A nanobody against the bacterial UPF0235 protein EDD80_10818

Our target was the bacterial UPF0235 protein EDD80_10818, with this sequence: MIQPHAEGVILFLHIQPGASTTEVAGLYGDSLKIRVHAPPVDGKANKALLDFLTKLFDVPRSRVQLLKGETGRKKSVLIRGISLPAAKAVLPEK

Our starting binder was this nanobody: EVQLVESGGGVVQPGGSLRLSCVASRIYYRLSAMAWYRQTPGNQRDWLATILRNGITLYADSVKGRFTVSRDNAKNTVYLQMNSLRPEDTALYYCRDREYDYWGQGTLVTVSS

Predicted complex (target, then binder):
């Protein structure tokens, strides 16, 4: 799930920590499912997630901001400086 | 209007390989996030693979390990290397610019003994 924002787009994510690799794992309901190679402790999964998103969307780390879900599996992330069509082109289908 | 042109389709035996190409027709147009799809008669197009501007690739489970998408930005071209082909890979193969939603005409791949 992705929505427009005045500064870019907002992603709605479902996170699965403790994975062997960090990767997009498809869709989960209205959310993008991401497996994260990090333990679910001390913000390590959040850091790994945000670092992964900078690479996936090809934006600087300063443009990636966790908005909600700091301690949960459901998260929202703002990606600044990207159009909605460009962001949608990154996502898997089905 | 931008046209994407696929090529490299043909007839191949099971276990064989083919390399598909996709190039844009227009000189100032640069390929963006590019994807490959295939379609059999009576079915919707199935997404196979995406390659982003920065070279990151994503694959559908059905082709992961057998197909490789790549790009050559200097030639404004995207490729699909298809290995270990099976009869069920027989389809019309399309490329698509996902950012601008341009499609090619398709190139036919037939895998038969």

Numbering runs sequentially along each chain and follows no antibody scheme. Every structure here was predicted, and every verdict on binding was computed from those structures rather than measured.

Let me begin with the site. The target offered Phe52, Lys55, Leu56, Lys88, Ala89 and Val90 on helices, Val24, Ala25 and Arg35 on strands, and Leu91, Pro92 and Glu93 in a loop near its end.

At the start, the binder's CDR1 rested Ala33 on target Ala89. Its CDR2 laid Leu52, Ile56 and Leu58 on largely nonpolar surface, while Asn54 hydrogen-bonded to the backbone of target Lys55. From the framework, Tyr37 hydrogen-bonded to target Glu93, and Trp47 lay against target Pro92 and Glu93. In CDR3, Arg96 and Arg98 both formed salt bridges with that glutamate. A script then chose swaps, applying each step to the best design so far, which I'll call the working design.

We began with R96N, and predicted binding worsened. The binder's Arg96 had paired with target Glu93, whereas the asparagine variant could not be placed reliably on the target. Asparagine is shorter and neutral, so the lost salt bridge was the likely cause.

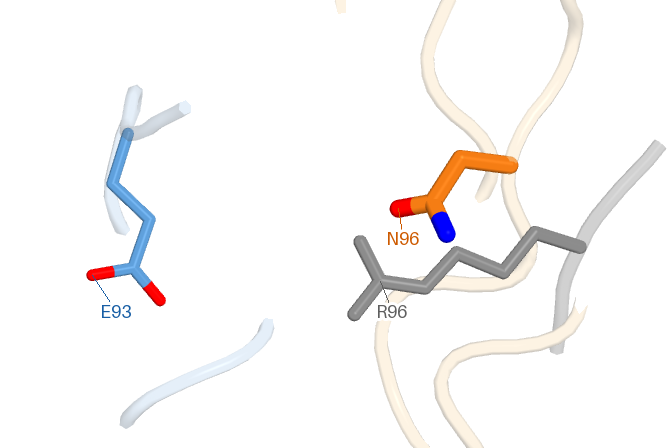
R96N is shown near target Glu93, with the old side chain gray, the new one orange and the target's residue blue. Each close-up shows one of several predicted models, with close polar atoms joined by dashes; the text follows the consensus of the predictions, so the two can differ.

With A33L, L52V, R98T and E99Q, the binder was predicted to hold the target less firmly, and no dependable complex emerged. Its Arg98 had hydrogen-bonded to the backbone of target Lys88, Ala89 and Leu91 besides pairing with Glu93. Threonine could hardly do all that, though the swaps facing target Ala89 and Val90 may have shared the blame.

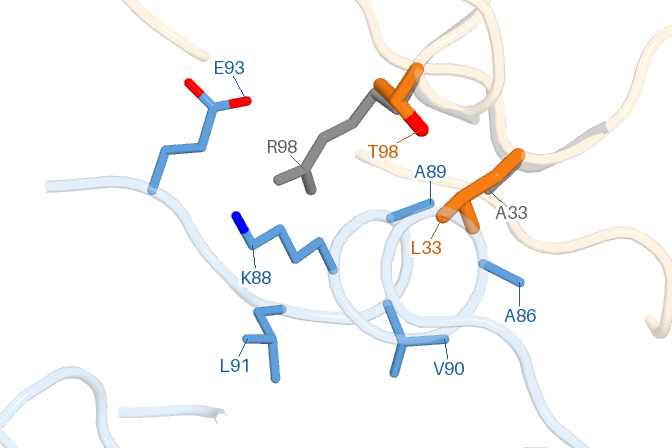
R98T and A33L are overlaid on the earlier pose, near target Lys88, Ala89, Leu91 and Glu93.

Relative to the working design, L58M seemed in the model to favor complex formation. The binder's Leu58 had leaned on target Pro92; methionine kept that contact and also reached Val24, Val90 and Leu91. Its longer, flexible side chain presumably settled better into this nonpolar patch. The swap was carried forward.

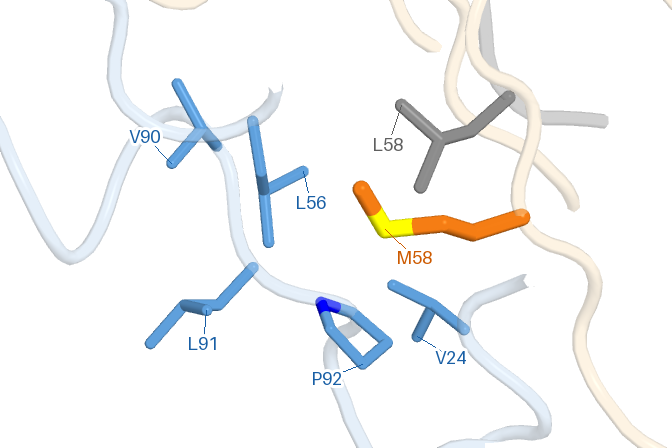
L58M is shown among target Val24, Val90, Leu91 and Pro92.

The R98F variant showed sharply reduced predicted binding. Arginine's bonds to the target backbone and Glu93 gave way to an uncertain placement. A phenyl ring has neither charge nor hydrogen-bond donors, which probably made it a poor match for this polar spot.

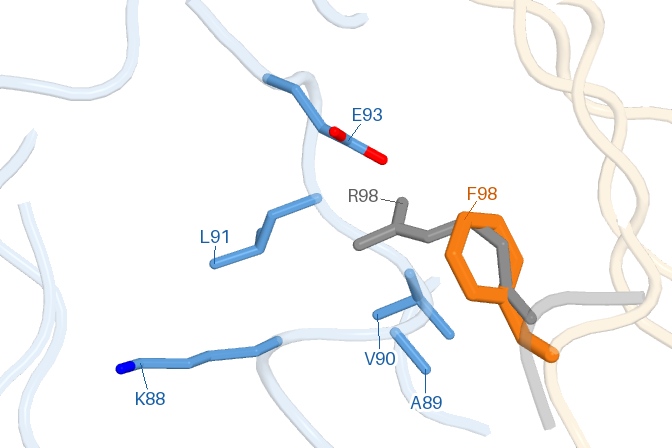
R98F is overlaid on the earlier pose, near target Lys88, Ala89, Leu91 and Glu93.

L52M left the nanobody a much weaker binder in the prediction. Its Leu52 had sat against target Val90, and with methionine there was no trustworthy arrangement to inspect. So a swap that helped at binder position 58 hurt here, perhaps because this spot suited leucine's branched shape.

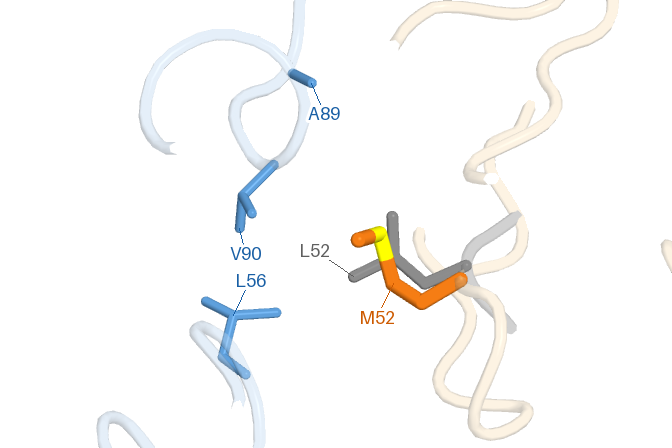
L52M is shown beside target Leu56, Ala89 and Val90.

Next came S32N with R98K, and computed binding improved. Binder position 32 made no lasting contact either way. Lys98 kept the salt bridge to target Glu93 and the backbone bonds to Ala89 and Leu91, but gave up the one to Lys88. The contacts did not explain the gain, and I can't credit either swap alone. Both joined the working design.

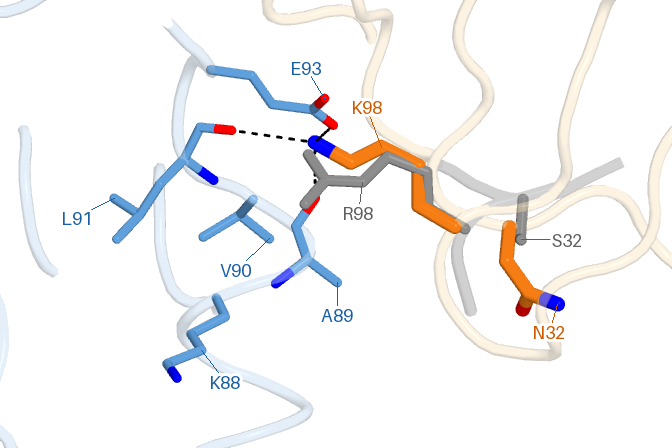
R98K and S32N are shown with target Lys88, Ala89, Leu91 and Glu93.

With N54L and I56L, the modelled binder held the target less firmly. Its position 54 traded the backbone bond to target Lys55 for contact with Asp58, and its position 56 shifted from target Lys55 toward Phe52. Binder Arg53 gained a salt bridge to Asp58 and binder Ala33 settled against target Ala89, but Met58 lost target Val90. The new contacts apparently did not repay the losses.

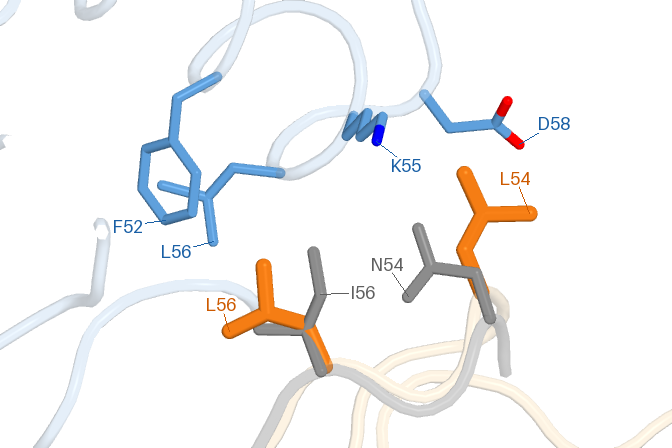
I56L and N54L are shown with target Phe52, Lys55, Leu56 and Asp58.

Against the working design, T50R with I56G seemed strongly to disfavor the predicted complex, leaving its geometry unresolved. The binder's Thr50 had only grazed target Ala89, so arginine may have crowded the interface, while glycine removed the side chain that had covered target Lys55 and Leu56.

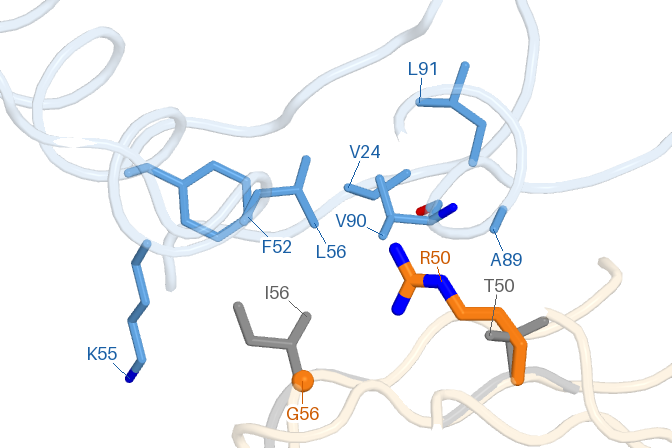
T50R and I56G are overlaid on the earlier pose, near target Lys55, Leu56, Ala89 and Val90.

The variant with N54K, M58V, R96K and K98F showed greatly reduced computed binding and could not be positioned with confidence. Valine shortened the side chain that had spanned target Val24 and Pro92, and phenylalanine again removed a positive charge beside target Glu93. Any of these four swaps could have contributed.

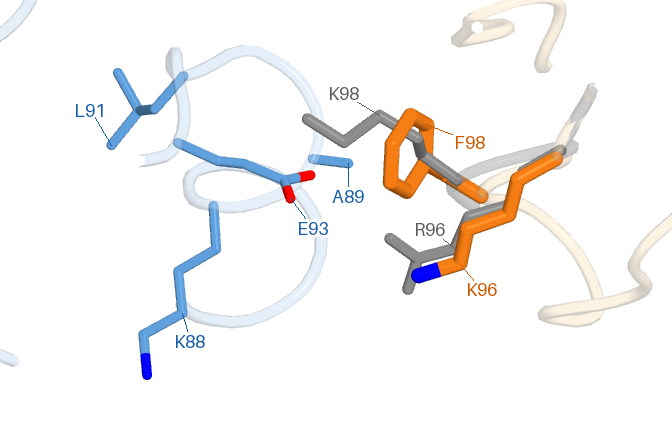
K98F and R96K are overlaid on the earlier pose, near target Ala89, Leu91 and Glu93.

I56L alone left us with a far weaker predicted binder. Its Ile56 had nestled against target Lys55 and Leu56, and the leucine version found no convincing fit. These side chains differ only in branching, so shape probably mattered. Why the loss had been milder alongside N54L remained unclear.

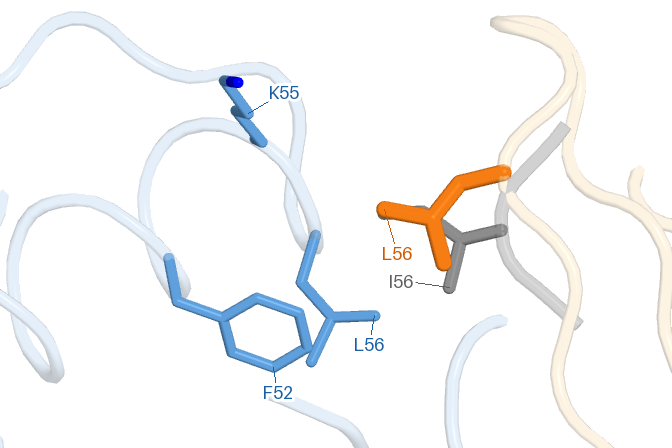
I56L is shown beside target Phe52, Lys55 and Leu56.

The next step paired L52F with R96Y, and predicted binding worsened greatly. The binder now had a bulky ring where leucine had met target Val90, and a neutral ring where arginine had paired with target Glu93. Either might explain why no reliable complex appeared.

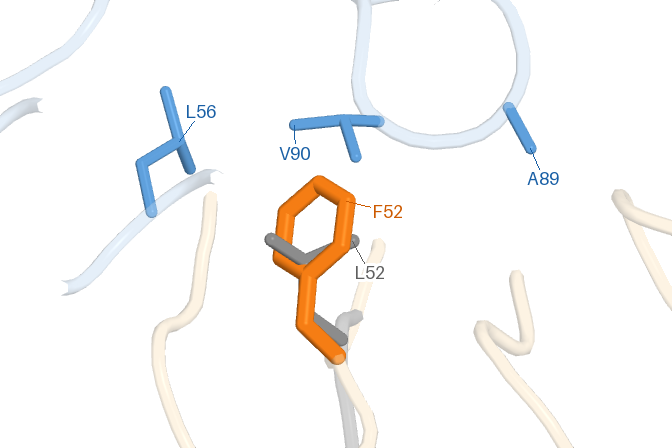
L52F is shown with target Leu56, Ala89 and Val90.

With Y28I, the binder was expected to hold the target about as firmly as before. Neither side chain at this CDR1 position kept up any contact with the target, which fitted the result. The working design retained Tyr28.

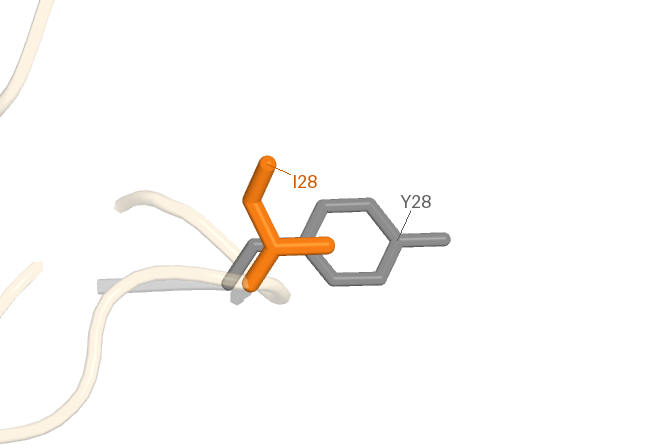
Y28I is shown with no target residue close enough to draw.

Relative to the working design, L52K, N54D, I56M and R96K seemed heavily to disfavor binding in the model, which gave no clear placement. Lysine at binder position 52 put a charge where leucine had touched target Val90, and aspartate at 54 lacked asparagine's hydrogen-bond donor. Both were plausible costs, though neither was isolated.

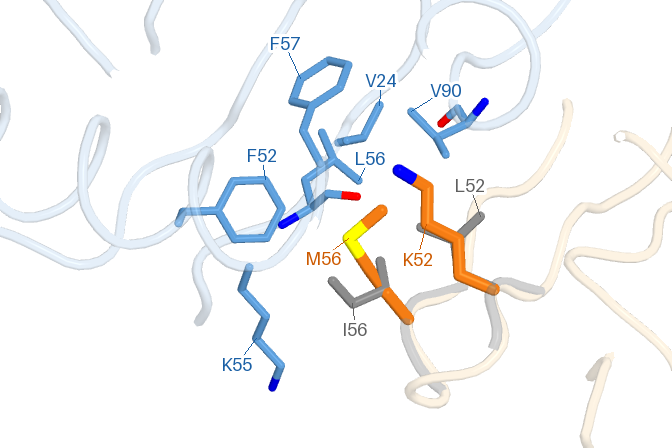
I56M and L52K are overlaid on the earlier pose, near target Phe52, Lys55, Leu56 and Val90.

The variant carrying T50S, L52Y, M58R and R96K showed much poorer predicted binding, with no settled orientation. The binder's Leu52 and Met58 had covered nonpolar surface around target Val90, which probably suited neither a bulky tyrosine nor a charged arginine. R96K again came in company, so its own effect stayed unknown.

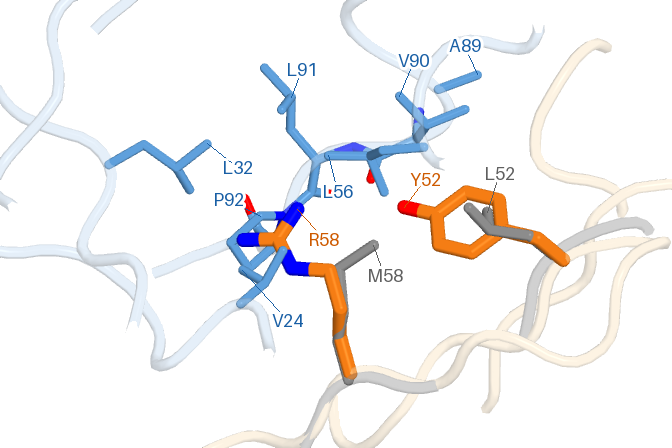
M58R and L52Y are overlaid on the earlier pose, near target Val24, Val90, Leu91 and Pro92.

Y29F, A33I, E99D and Y100R left the nanobody a far stronger binder by prediction. Its Ala33 had by then only brushed target Ala89, whereas Ile33 pressed on Ala89 and Val90, and binder Leu52 also gained target Leu56. The other swapped positions made no persistent contact. Fuller hydrophobic packing is a tempting explanation, but A33I was never tested alone. All four swaps entered the working design.

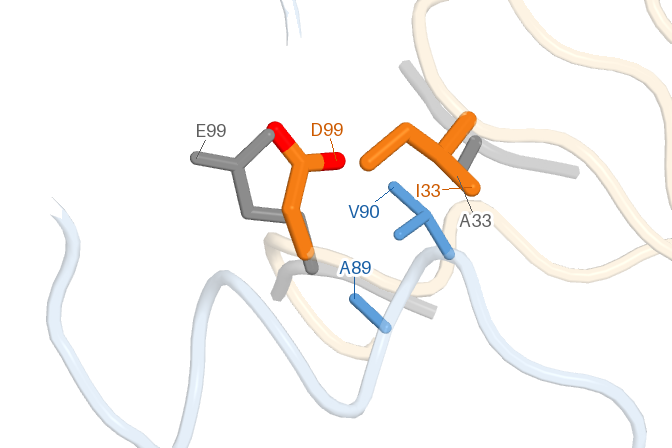
A33I and E99D are shown with target Ala89 and Val90.

Then I56L was tried on this new background, and predicted binding worsened. The leucine kept target Lys55 and Leu56 and added Phe52, yet the binder's Ile33 lost target Val90. I would infer that the altered branching nudged the binder and loosened packing elsewhere.

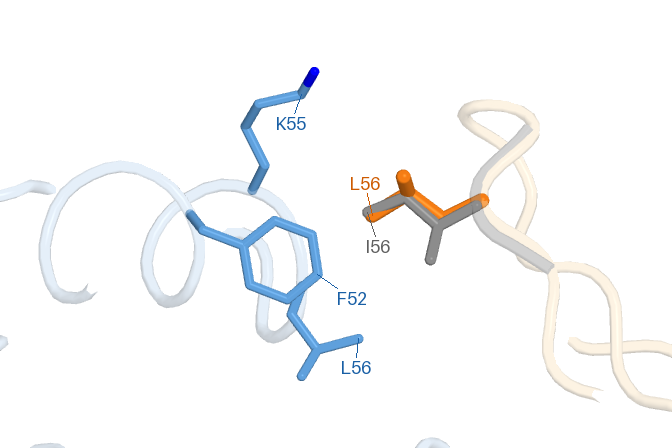
I56L is shown against target Phe52, Lys55 and Leu56.

With F29Y, R30K, M58L and K98R, the modelled binder held the target far less firmly. Its positions 29 and 30 stayed out of steady contact, Leu58 fell short of target Val90, and Arg98 regained the backbone bond to target Lys88. Notice that an extra hydrogen bond was no guarantee of improvement. Losing methionine's reach may have mattered, although the contacts hardly explained so large a drop.

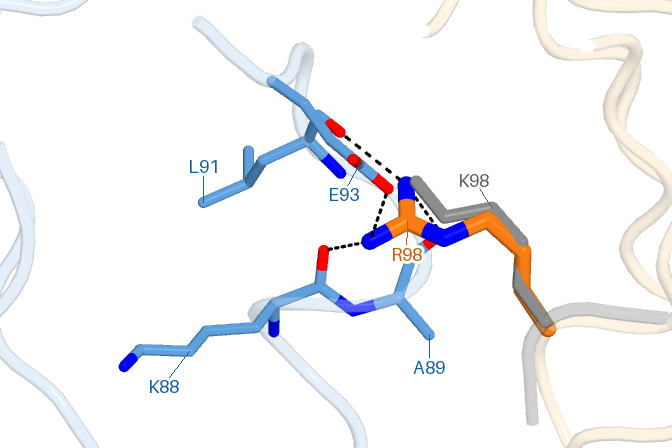
K98R is shown with target Lys88, Ala89, Leu91 and Glu93.

Compared with the working design, I33G with L52P seemed strongly to disfavor the computed complex. Glycine scarcely reached target Ala89, and proline kept target Val90 but lost Leu56. Binder Thr50 picked up Val90 and Asn54 bonded to the backbone of target Leu56, while Lys98 lost its bond to Ala89. The smaller side chains probably hollowed out the nonpolar center.

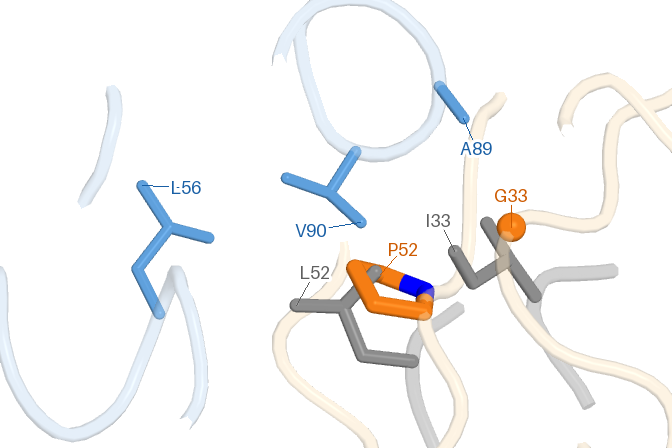
L52P and I33G are shown with target Leu56, Ala89 and Val90.

The K98I variant showed steeply reduced predicted binding and had no credible position on the target. Isoleucine could replace neither lysine's salt bridge to target Glu93 nor its backbone bonds to Ala89 and Leu91. As with R98F, this suggested a need for a positively charged hydrogen-bond donor.

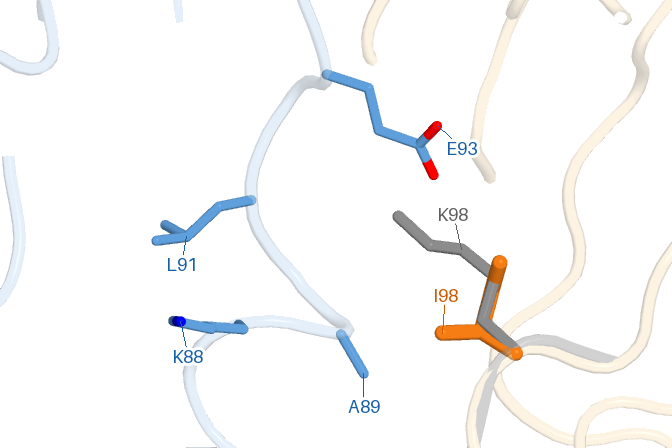
K98I is overlaid on the earlier pose, near target Lys88, Ala89, Leu91 and Glu93.

The best design overall therefore carried Y29F, S32N, A33I, L58M, R98K, E99D and Y100R. It was predicted to bind far better than the start, with a confidently modelled interface, although its Lys64 lay near the like charge of target Arg35.

Here is its sequence: EVQLVESGGGVVQPGGSLRLSCVASRIYFRLNIMAWYRQTPGNQRDWLATILRNGITMYADSVKGRFTVSRDNAKNTVYLQMNSLRPEDTALYYCRDKDRDYWGQGTLVTVSS

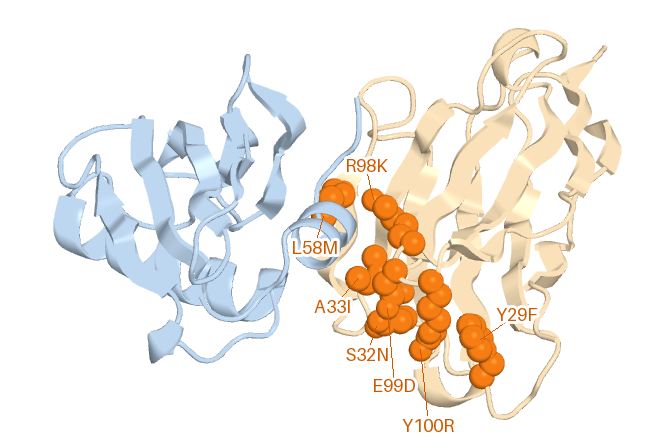
The whole final complex is shown with the target pale blue, the binder pale orange and the side chains changed from the start as orange spheres.

So what did this target want? The predictions favored well-fitted aliphatic side chains around target Val90: on the binder, isoleucine at 33, leucine at 52 and methionine at 58, with isoleucine at 56 covering target Lys55 and Leu56. They also favored positive charges beside target Glu93, supplied by binder Arg96 and Lys98, the latter bonding to the target's backbone too. The binder's Asn54, Tyr37 and Trp47 completed the interface, though the first was never varied alone and the others never at all.

What the predictions discouraged was removing the charge at binder positions 96 or 98 and, judging from combined swaps, putting charges, rings or gaps into the nonpolar center. Even swaps as mild as L52M and I56L cost predicted binding, so the shape of a side chain appeared to matter along with its hydrophobicity.